# Mutating a nanobody against PqqD

The target was PqqD from Deinococcus, a peptide chaperone in pyrroloquinoline quinone biosynthesis.

Target sequence: MTLRLYRGARLRYDRTRDQHVLLRAEEVTELNATAHEILSLCDGRTQAALVDELRSRYPQADPDDLAADVAEFLAEAHASQWVQRDGSGQDGAERAEPEQEGAGQDVTGHDGVGA

The site considered here was largely helical, with an adjoining strand that included T29 and E30. It mixed nonpolar residues, such as I38, L66, F73 and W82, with acidic ones, such as D65, D69 and E72.

The binder was a 126-residue nanobody with three recognition loops, CDR1 to CDR3, numbered here sequentially along the chain.

Starting sequence: QVQLQESGGGLVMTGGSLRLSCAVSGRTFLLNPVAWFRQAPGKEREFVSGMLLDTGSTYSADSVKDRFTISRDKTKNTVYLQMNSLKPEDTAVYYCAASTSGFSGPGAFERGLDYWGQGTQVTVSS

Here is the predicted structure of the unmutated complex.
Amino acid sequence: MTLRLYRGARLRYDRTRDQHVLLRAEEVTELNATAHEILSLCDGRTQAALVDELRSRYPQADPDDLAADVAEFLAEAHASQWVQRDGSGQDGAERAEPEQEGAGQDVTGHDGVGA
Amino acid sequence: QVQLQESGGGLVMTGGSLRLSCAVSGRTFLLNPVAWFRQAPGKEREFVSGMLLDTGSTYSADSVKDRFTISRDKTKNTVYLQMNSLKPEDTAVYYCAASTSGFSGPGAFERGLDYWGQGTQVTVSS
């Protein structure tokens, strides 16, 4: 199971708000720095790899609390169609042709895709 | 779970000052925002002041913005409300509230705050 931003969802920095935002379905959602950091790590890696990366960045955080917070956030992000999980349920449903996602953005400066 | 514990309330004369503290503990990785609300007897709970912890931006109700200041101490996971020039109408139970839903901006205060402290009484006498 790998994580990427939902198709059509993009992370952007909004200079008027001085804030990172998620753009989706004509909605602009302002993100705190931690939420933005989690979403920027949804670049095709697994949730376990994402949690490991955040643990290395935040060694003073309780690692189980951090993992639980990330899991809750990602579950809500998935339910809200901000993040998609790939690699489960390859069942013969129509797949779009494989395309290079040229955009899975960590932060800025790239037409973003990442999950 | 996030736990919020208010302290610093009490009785103060009109014109006096108090500093409220909100100690935050538990799962704080996504903590944002933190805000103070108050509720006077027979009235609805109302927003007082709040802070976006990721940017440091602060917001206050018009009735208090020149008298109350919200601040934080990151090293203690504590948010403060400095209340100056207190008036009898500031008498209320003050609540600290917070969210871990990952939202920011002024709209973060409108999306519902999931965690609430037990409140601390502030009484301003004439």

All structures and effects came from computation, not experiment. Each variant was compared with the parent sequence, the best design up to that point, and its mutations were carried forward only if it did better.

## 1. L30S and S57T

With L30S and S57T introduced, the binder's predicted affinity fell. CDR1 traded a leucine for a small polar serine, and CDR2 gained a methyl group. Neither the starting design nor this variant could be placed reliably on the target, so no contacts explained the drop.

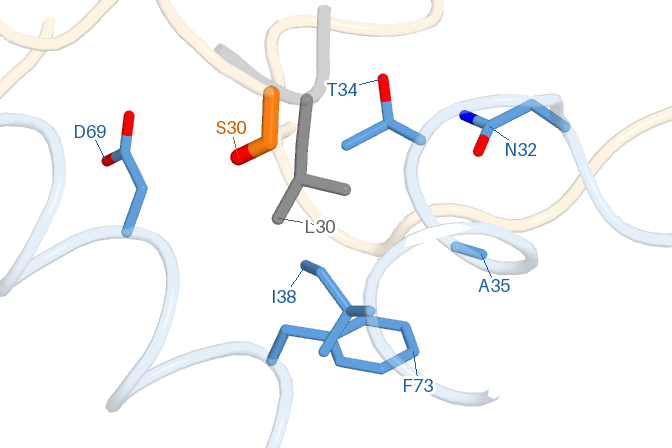
L30S near target N32, I38, D69 and F73, with the old side chain gray, the new one orange and target residues blue. Here and below, any dashes link polar atoms that lie close in one sampled model; a bond that most other predictions lack is treated as absent in the text.

## 2. F29Q and S104H

Between the parent sequence and the F29Q, S104H variant, the better predicted binder was the parent. An amide replaced an aromatic ring in CDR1, and an imidazole replaced a hydroxyl in CDR3. Losing nonpolar surface may have hurt, but the binding geometry was uncertain.

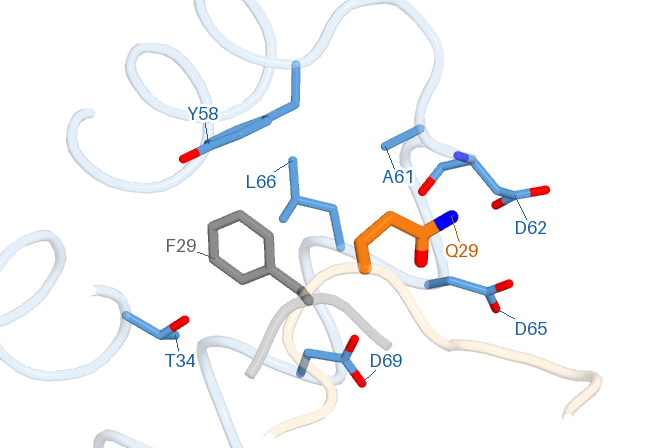
F29Q with target T34, Y58, L66 and D69.

## 3. F29V, L30P and F103Q

The prediction was that F29V, L30P and F103Q weakened binding. CDR1 and CDR3 each lost a ring, while proline restricted the CDR1 backbone. Without a dependable model of the complex, the cause stayed open.

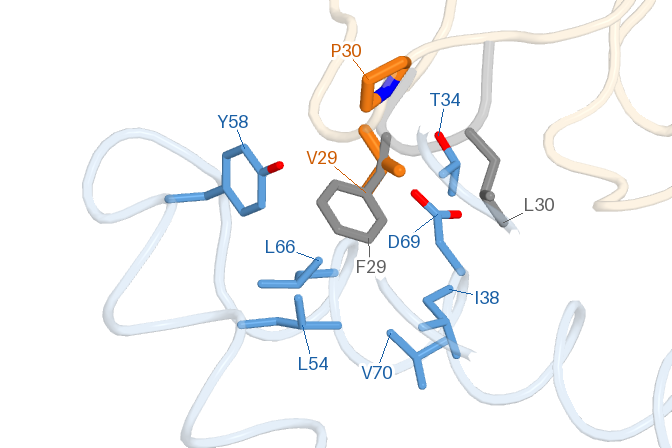
F29V and L30P with target I38, L54, Y58 and L66.

## 4. L30S, F103R and L113M

Basically, L30S, F103R and L113M pushed predicted binding downward. Two hydrophobic side chains, in CDR1 and CDR3, became polar or charged, and a CDR3 leucine became a more flexible methionine. Again, there were no trustworthy contacts to interpret.

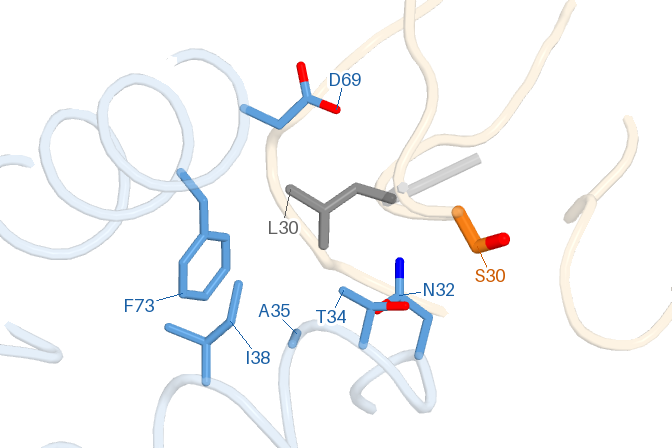
L30S with target T34, A35, D69 and F73.

## 5. F29W and G107E

Consider F29W and G107E: relative to the parent sequence, they lowered the computed affinity. The CDR1 ring grew, and CDR3 gained an acid in place of glycine. Bulk or charge could have been responsible, but the binder's placement remained unresolved.

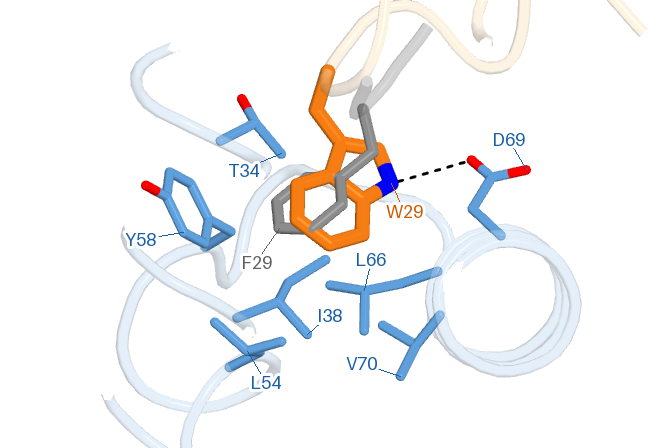
F29W with target I38, L54, Y58 and V70.

## 6. R27L and L30Y

With R27L and L30Y in CDR1, the modelled affinity fell. The loop lost a positive charge and gained a phenol ring. Losing arginine might have reduced attraction to the acidic target, although no reliable structure supported this.

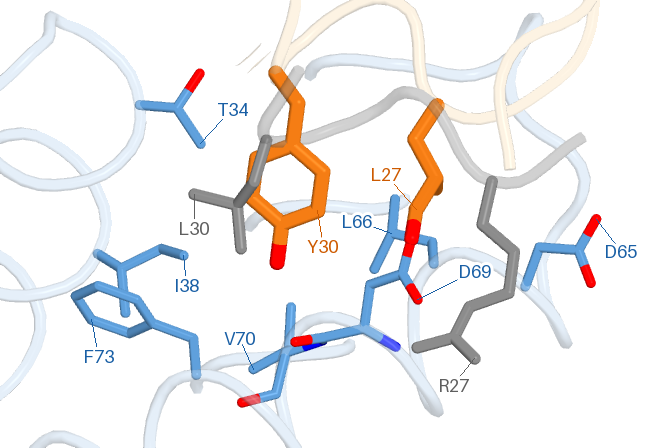
L30Y and R27L with target I38, D65, D69 and F73.

## 7. R27M and S101F

Of the parent sequence and the R27M, S101F variant, the parent was expected to bind better. The same CDR1 arginine became nonpolar, this time alongside a new ring in CDR3. The orientation was still uncertain, and neither mutation could be blamed separately.

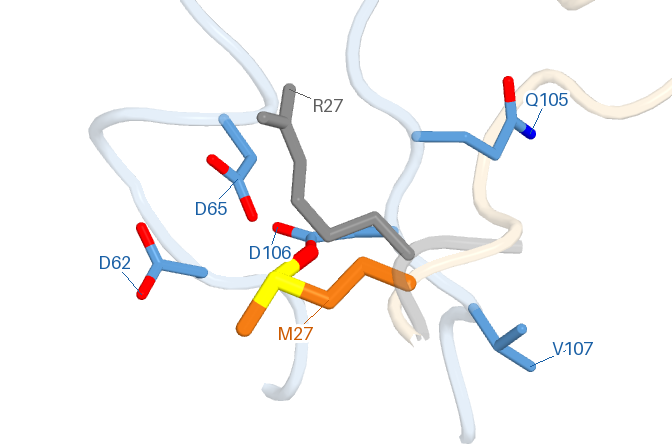
R27M with target D62, D65 and D106, the old binder superimposed on the new pose.

## 8. T100R, F103R and P106R

T100R, F103R and P106R were predicted to strengthen binding greatly, and this variant became the parent sequence. With these CDR3 arginines, the binder took up a well-defined position for the first time. Its R100 formed salt bridges with target D69 and E72, R103 rested against target T29 and W82, and R106 only grazed target E30.

Arginine suits such a surface because its positive tip can pair with carboxylates, while its long chain and flat guanidinium can lie against aromatic rings. Charge complementarity was therefore a plausible explanation, but no single mutation could be credited. F103R had also been part of the poorer variant 4.

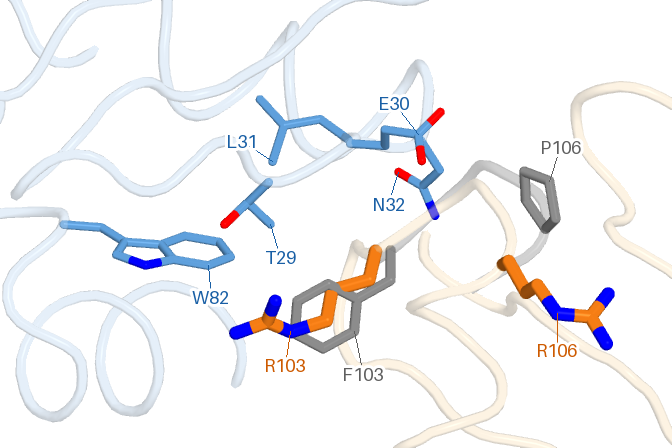
F103R and P106R with target T29, E30 and W82.

## 9. L30S and G107E

Basically, L30S and G107E moved predicted binding upward, and both were carried forward. In CDR1, L30 had lain against target T34, A35, I38, D69 and F73, with a backbone hydrogen bond to target N32. S30 kept the F73 contact and hydrogen-bonded to target D69 through both backbone and side chain, its hydroxyl being a natural partner for a carboxylate. E107, in CDR3, made no lasting target contact, like the glycine before it.

Elsewhere, binder F29, D54 and R100 gained packing against target V70, A33 and E72, respectively. Binder R27 lost its salt bridge to target D69, and R111 lost its bridge to target E76. The smaller serine may have let the loops settle differently. Both mutations had appeared in poorer variants, so any benefit probably depended on the surrounding sequence.

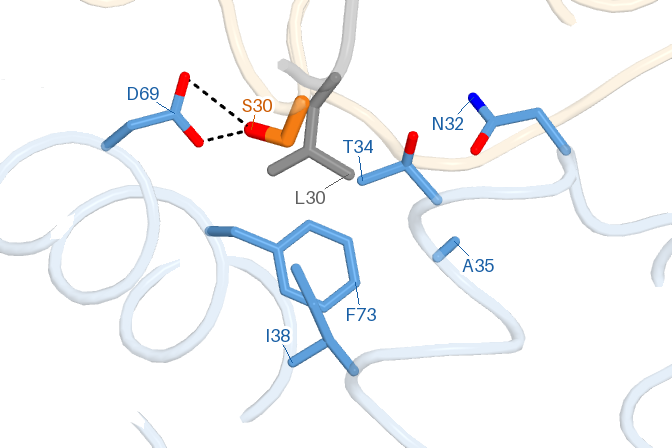
L30S with target N32, I38, D69 and F73.

## 10. F29L and L31V

Consider F29L and L31V, both in CDR1: they sharply lowered the predicted affinity. Binder F29 had nestled among target T34, I38, L54, Y58, L66, D69 and V70, its backbone hydrogen-bonded to D69, whereas binder L31 merely brushed D69. The variant had no well-defined position. Leucine probably filled this largely nonpolar pocket less well than the ring, although the valine may also have disturbed the loop.

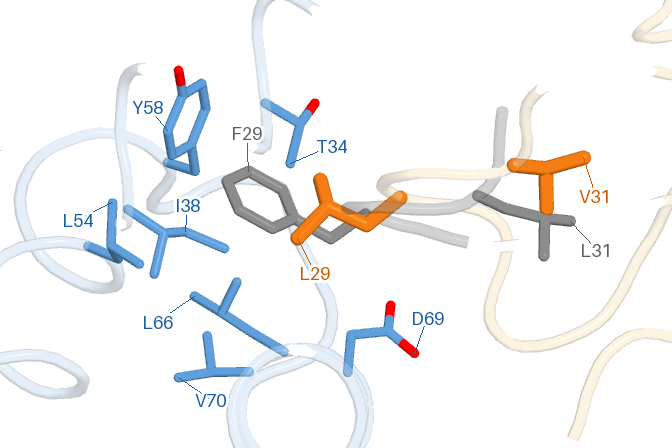
F29L and L31V with target I38, L54, Y58, L66 and V70.

## 11. F29D, N32T and G102I

With F29D, N32T and G102I introduced, the computed affinity fell steeply, and the binding mode became uncertain. In CDR1, aspartate put a charge where the pocket-filling ring had been, and threonine replaced an asparagine that touched the target's own N32. In CDR3, G102 had shared a backbone-to-backbone hydrogen bond with target N32, a close approach that branched isoleucine could obstruct. Any of the three might have done the damage.

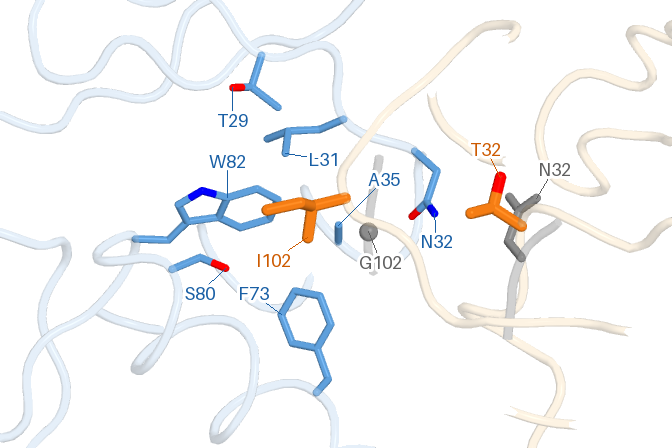
G102I and N32T with target N32, F73 and W82, the variant superimposed on the earlier design's pose.

## 12. G26H and T28H

Between the parent sequence and the G26H, T28H variant, the parent was by far the better predicted binder. In CDR1, G26 had only skimmed target D65, and T28 target D69, so those contacts did not explain such a loss. The variant could not be positioned reliably; perhaps the bulkier histidines distorted the loop leading into F29.

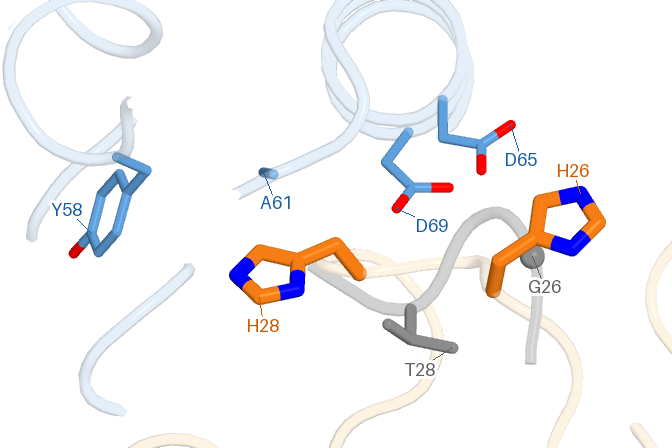
G26H and T28H with target Y58, A61, D65 and D69.

## 13. L31F, R103Q and S104G

L31F, R103Q and S104G were expected to weaken binding severely. In CDR3, R103 had leaned on target T29 and W82, while S104 lay along target E30, L31 and N32 and paired its backbone with that of E30. No clear complex emerged for the variant. The shorter, neutral glutamine may have covered target W82 poorly, and glycine may have loosened the backbone pairing. Enlarging binder L31, a marginal CDR1 contact, could also have contributed.

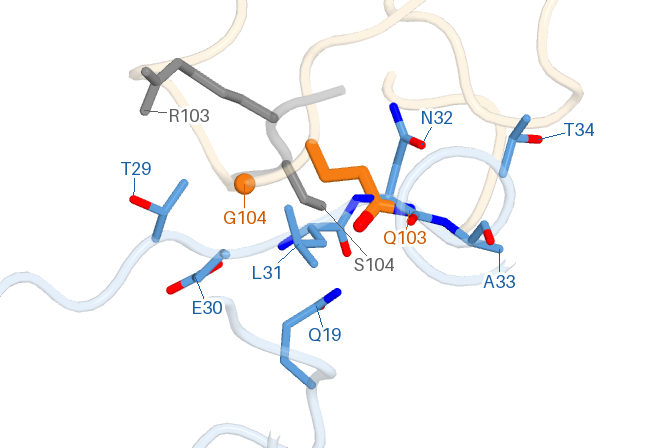
R103Q and S104G with target T29, E30, L31 and N32, the variant overlaid on the earlier design's pose.

## 14. R100L and S101Y

Basically, R100L and S101Y in CDR3 drove predicted binding far downward, leaving the orientation unresolved. R100 had formed salt bridges to target D69 and E72 and pressed against E72 and F73. Leucine could offer packing but no charge, a likely cost beside these acids. S101 had lightly touched target F73 and W82, where tyrosine may have lacked room.

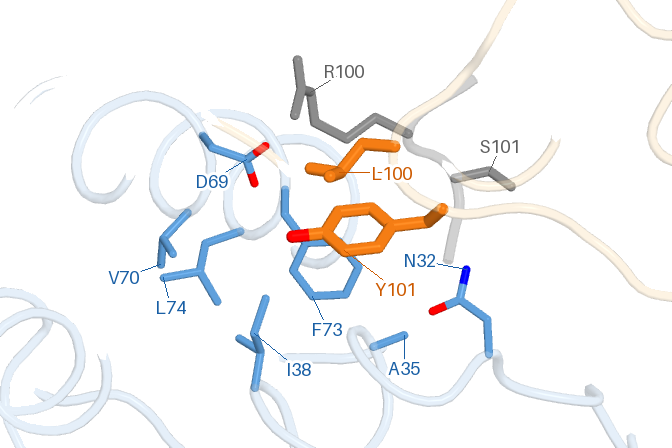
R100L and S101Y with target I38, D69 and F73, the variant overlaid on the earlier design's pose.

## 15. G56D and L113M

Consider G56D and L113M: they raised the modelled affinity, and both joined the parent sequence. Neither position 56 in CDR2 nor 113 in CDR3 touched the target consistently, before or after, so contacts did not explain the gain. An indirect effect on loop shape was possible.

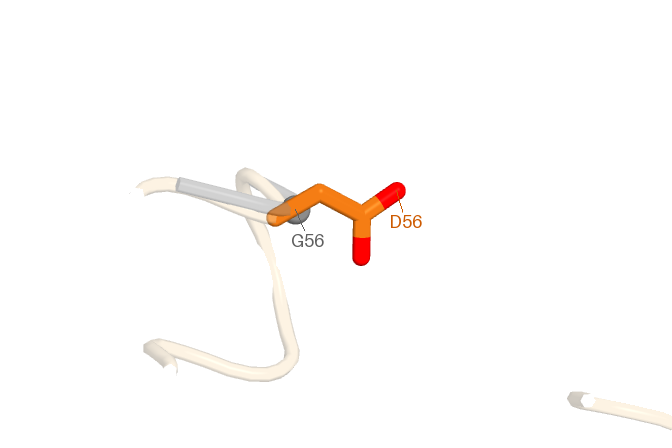
G56D, with no target residue near enough to be drawn.

## 16. D54Y, R103F and G105L

With D54Y, R103F and G105L introduced, predicted affinity dropped sharply, and the binder had no dependable placement. In CDR2, D54 had sat against target N32 and A33 and hydrogen-bonded to the A33 backbone, an arrangement that bulky tyrosine was unlikely to reproduce. In CDR3, R103F removed the arginine beside target T29 and W82, and G105L added bulk where glycine had grazed target E30. Their separate costs were unknown.

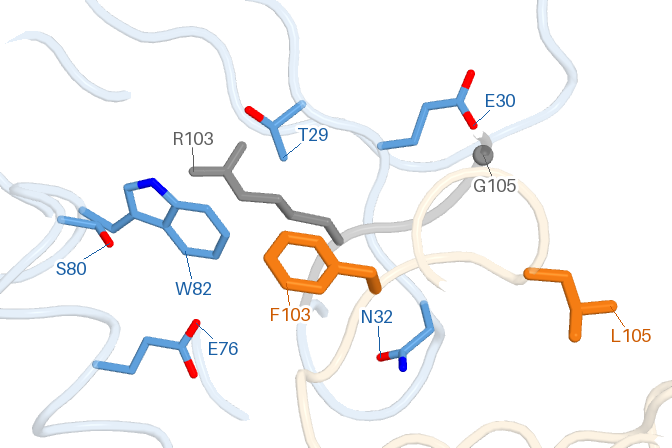
R103F and G105L with target T29, E30 and W82.

## 17. G102F and S104L

Of the parent sequence and the G102F, S104L variant, the parent was predicted to bind much better. These CDR3 positions had hydrogen-bonded, backbone to backbone, with target N32 and E30, respectively. The variant's geometry was uncertain, but large side chains may have kept the two backbones apart. Variants 11 and 13 were likewise consistent with a need for a particular loop shape here.

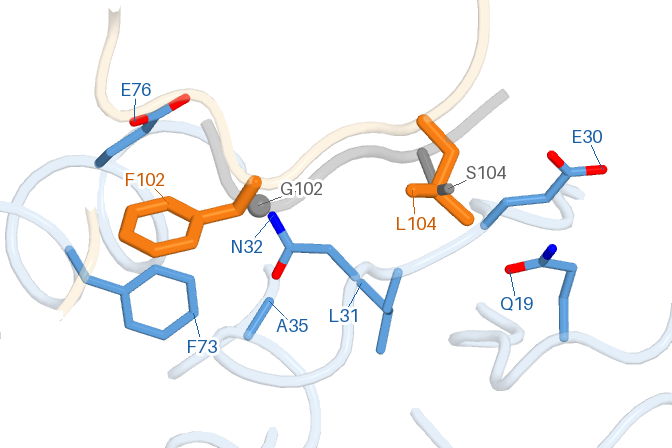
G102F and S104L with target E30, L31, N32 and F73.

## What this target wanted from a binder

The best design was variant 15, predicted to bind far better than the start. It carried L30S, G56D, T100R, F103R, P106R, G107E and L113M.

Final sequence: QVQLQESGGGLVMTGGSLRLSCAVSGRTFSLNPVAWFRQAPGKEREFVSGMLLDTDSTYSADSVKDRFTISRDKTKNTVYLQMNSLKPEDTAVYYCAASRSGRSGREAFERGMDYWGQGTQVTVSS

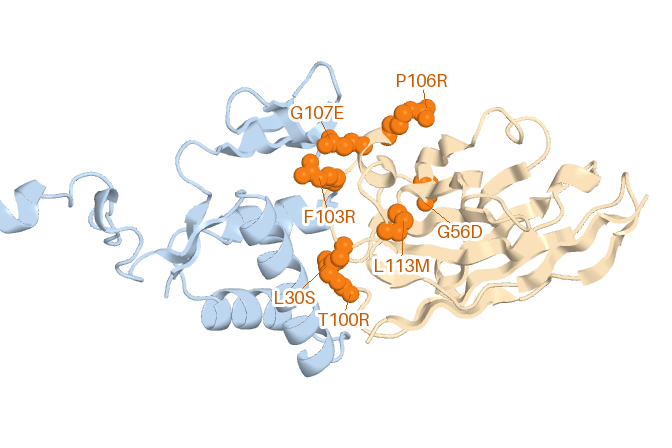
The final complex, with the target pale blue, the binder pale orange and side chains differing from the start as orange spheres.

In CDR1, the predictions favored phenylalanine at 29 for the target's nonpolar pocket and, once the CDR3 arginines were present, serine at 30 beside target D69. The acidic helix was met by positive charges and hydrogen-bond donors: binder R100 paired with target D69 and E72, while binder R27 formed a salt bridge and Y115 a hydrogen bond with E72.

Along target residues 29 to 33, the favored binder had arginine at 103 against target T29 and W82, glycine at 102 and serine at 104 for backbone pairing, asparagine at 32 for packing, and aspartate at 54 for the target A33 backbone.

The predictions disfavored variants that replaced binder F29, removed the charge at 27, 100 or 103, or added bulk at 26, 28, 54, 101, 102, 104 or 105. Since every variant combined mutations, these preferences at individual positions remained inferences.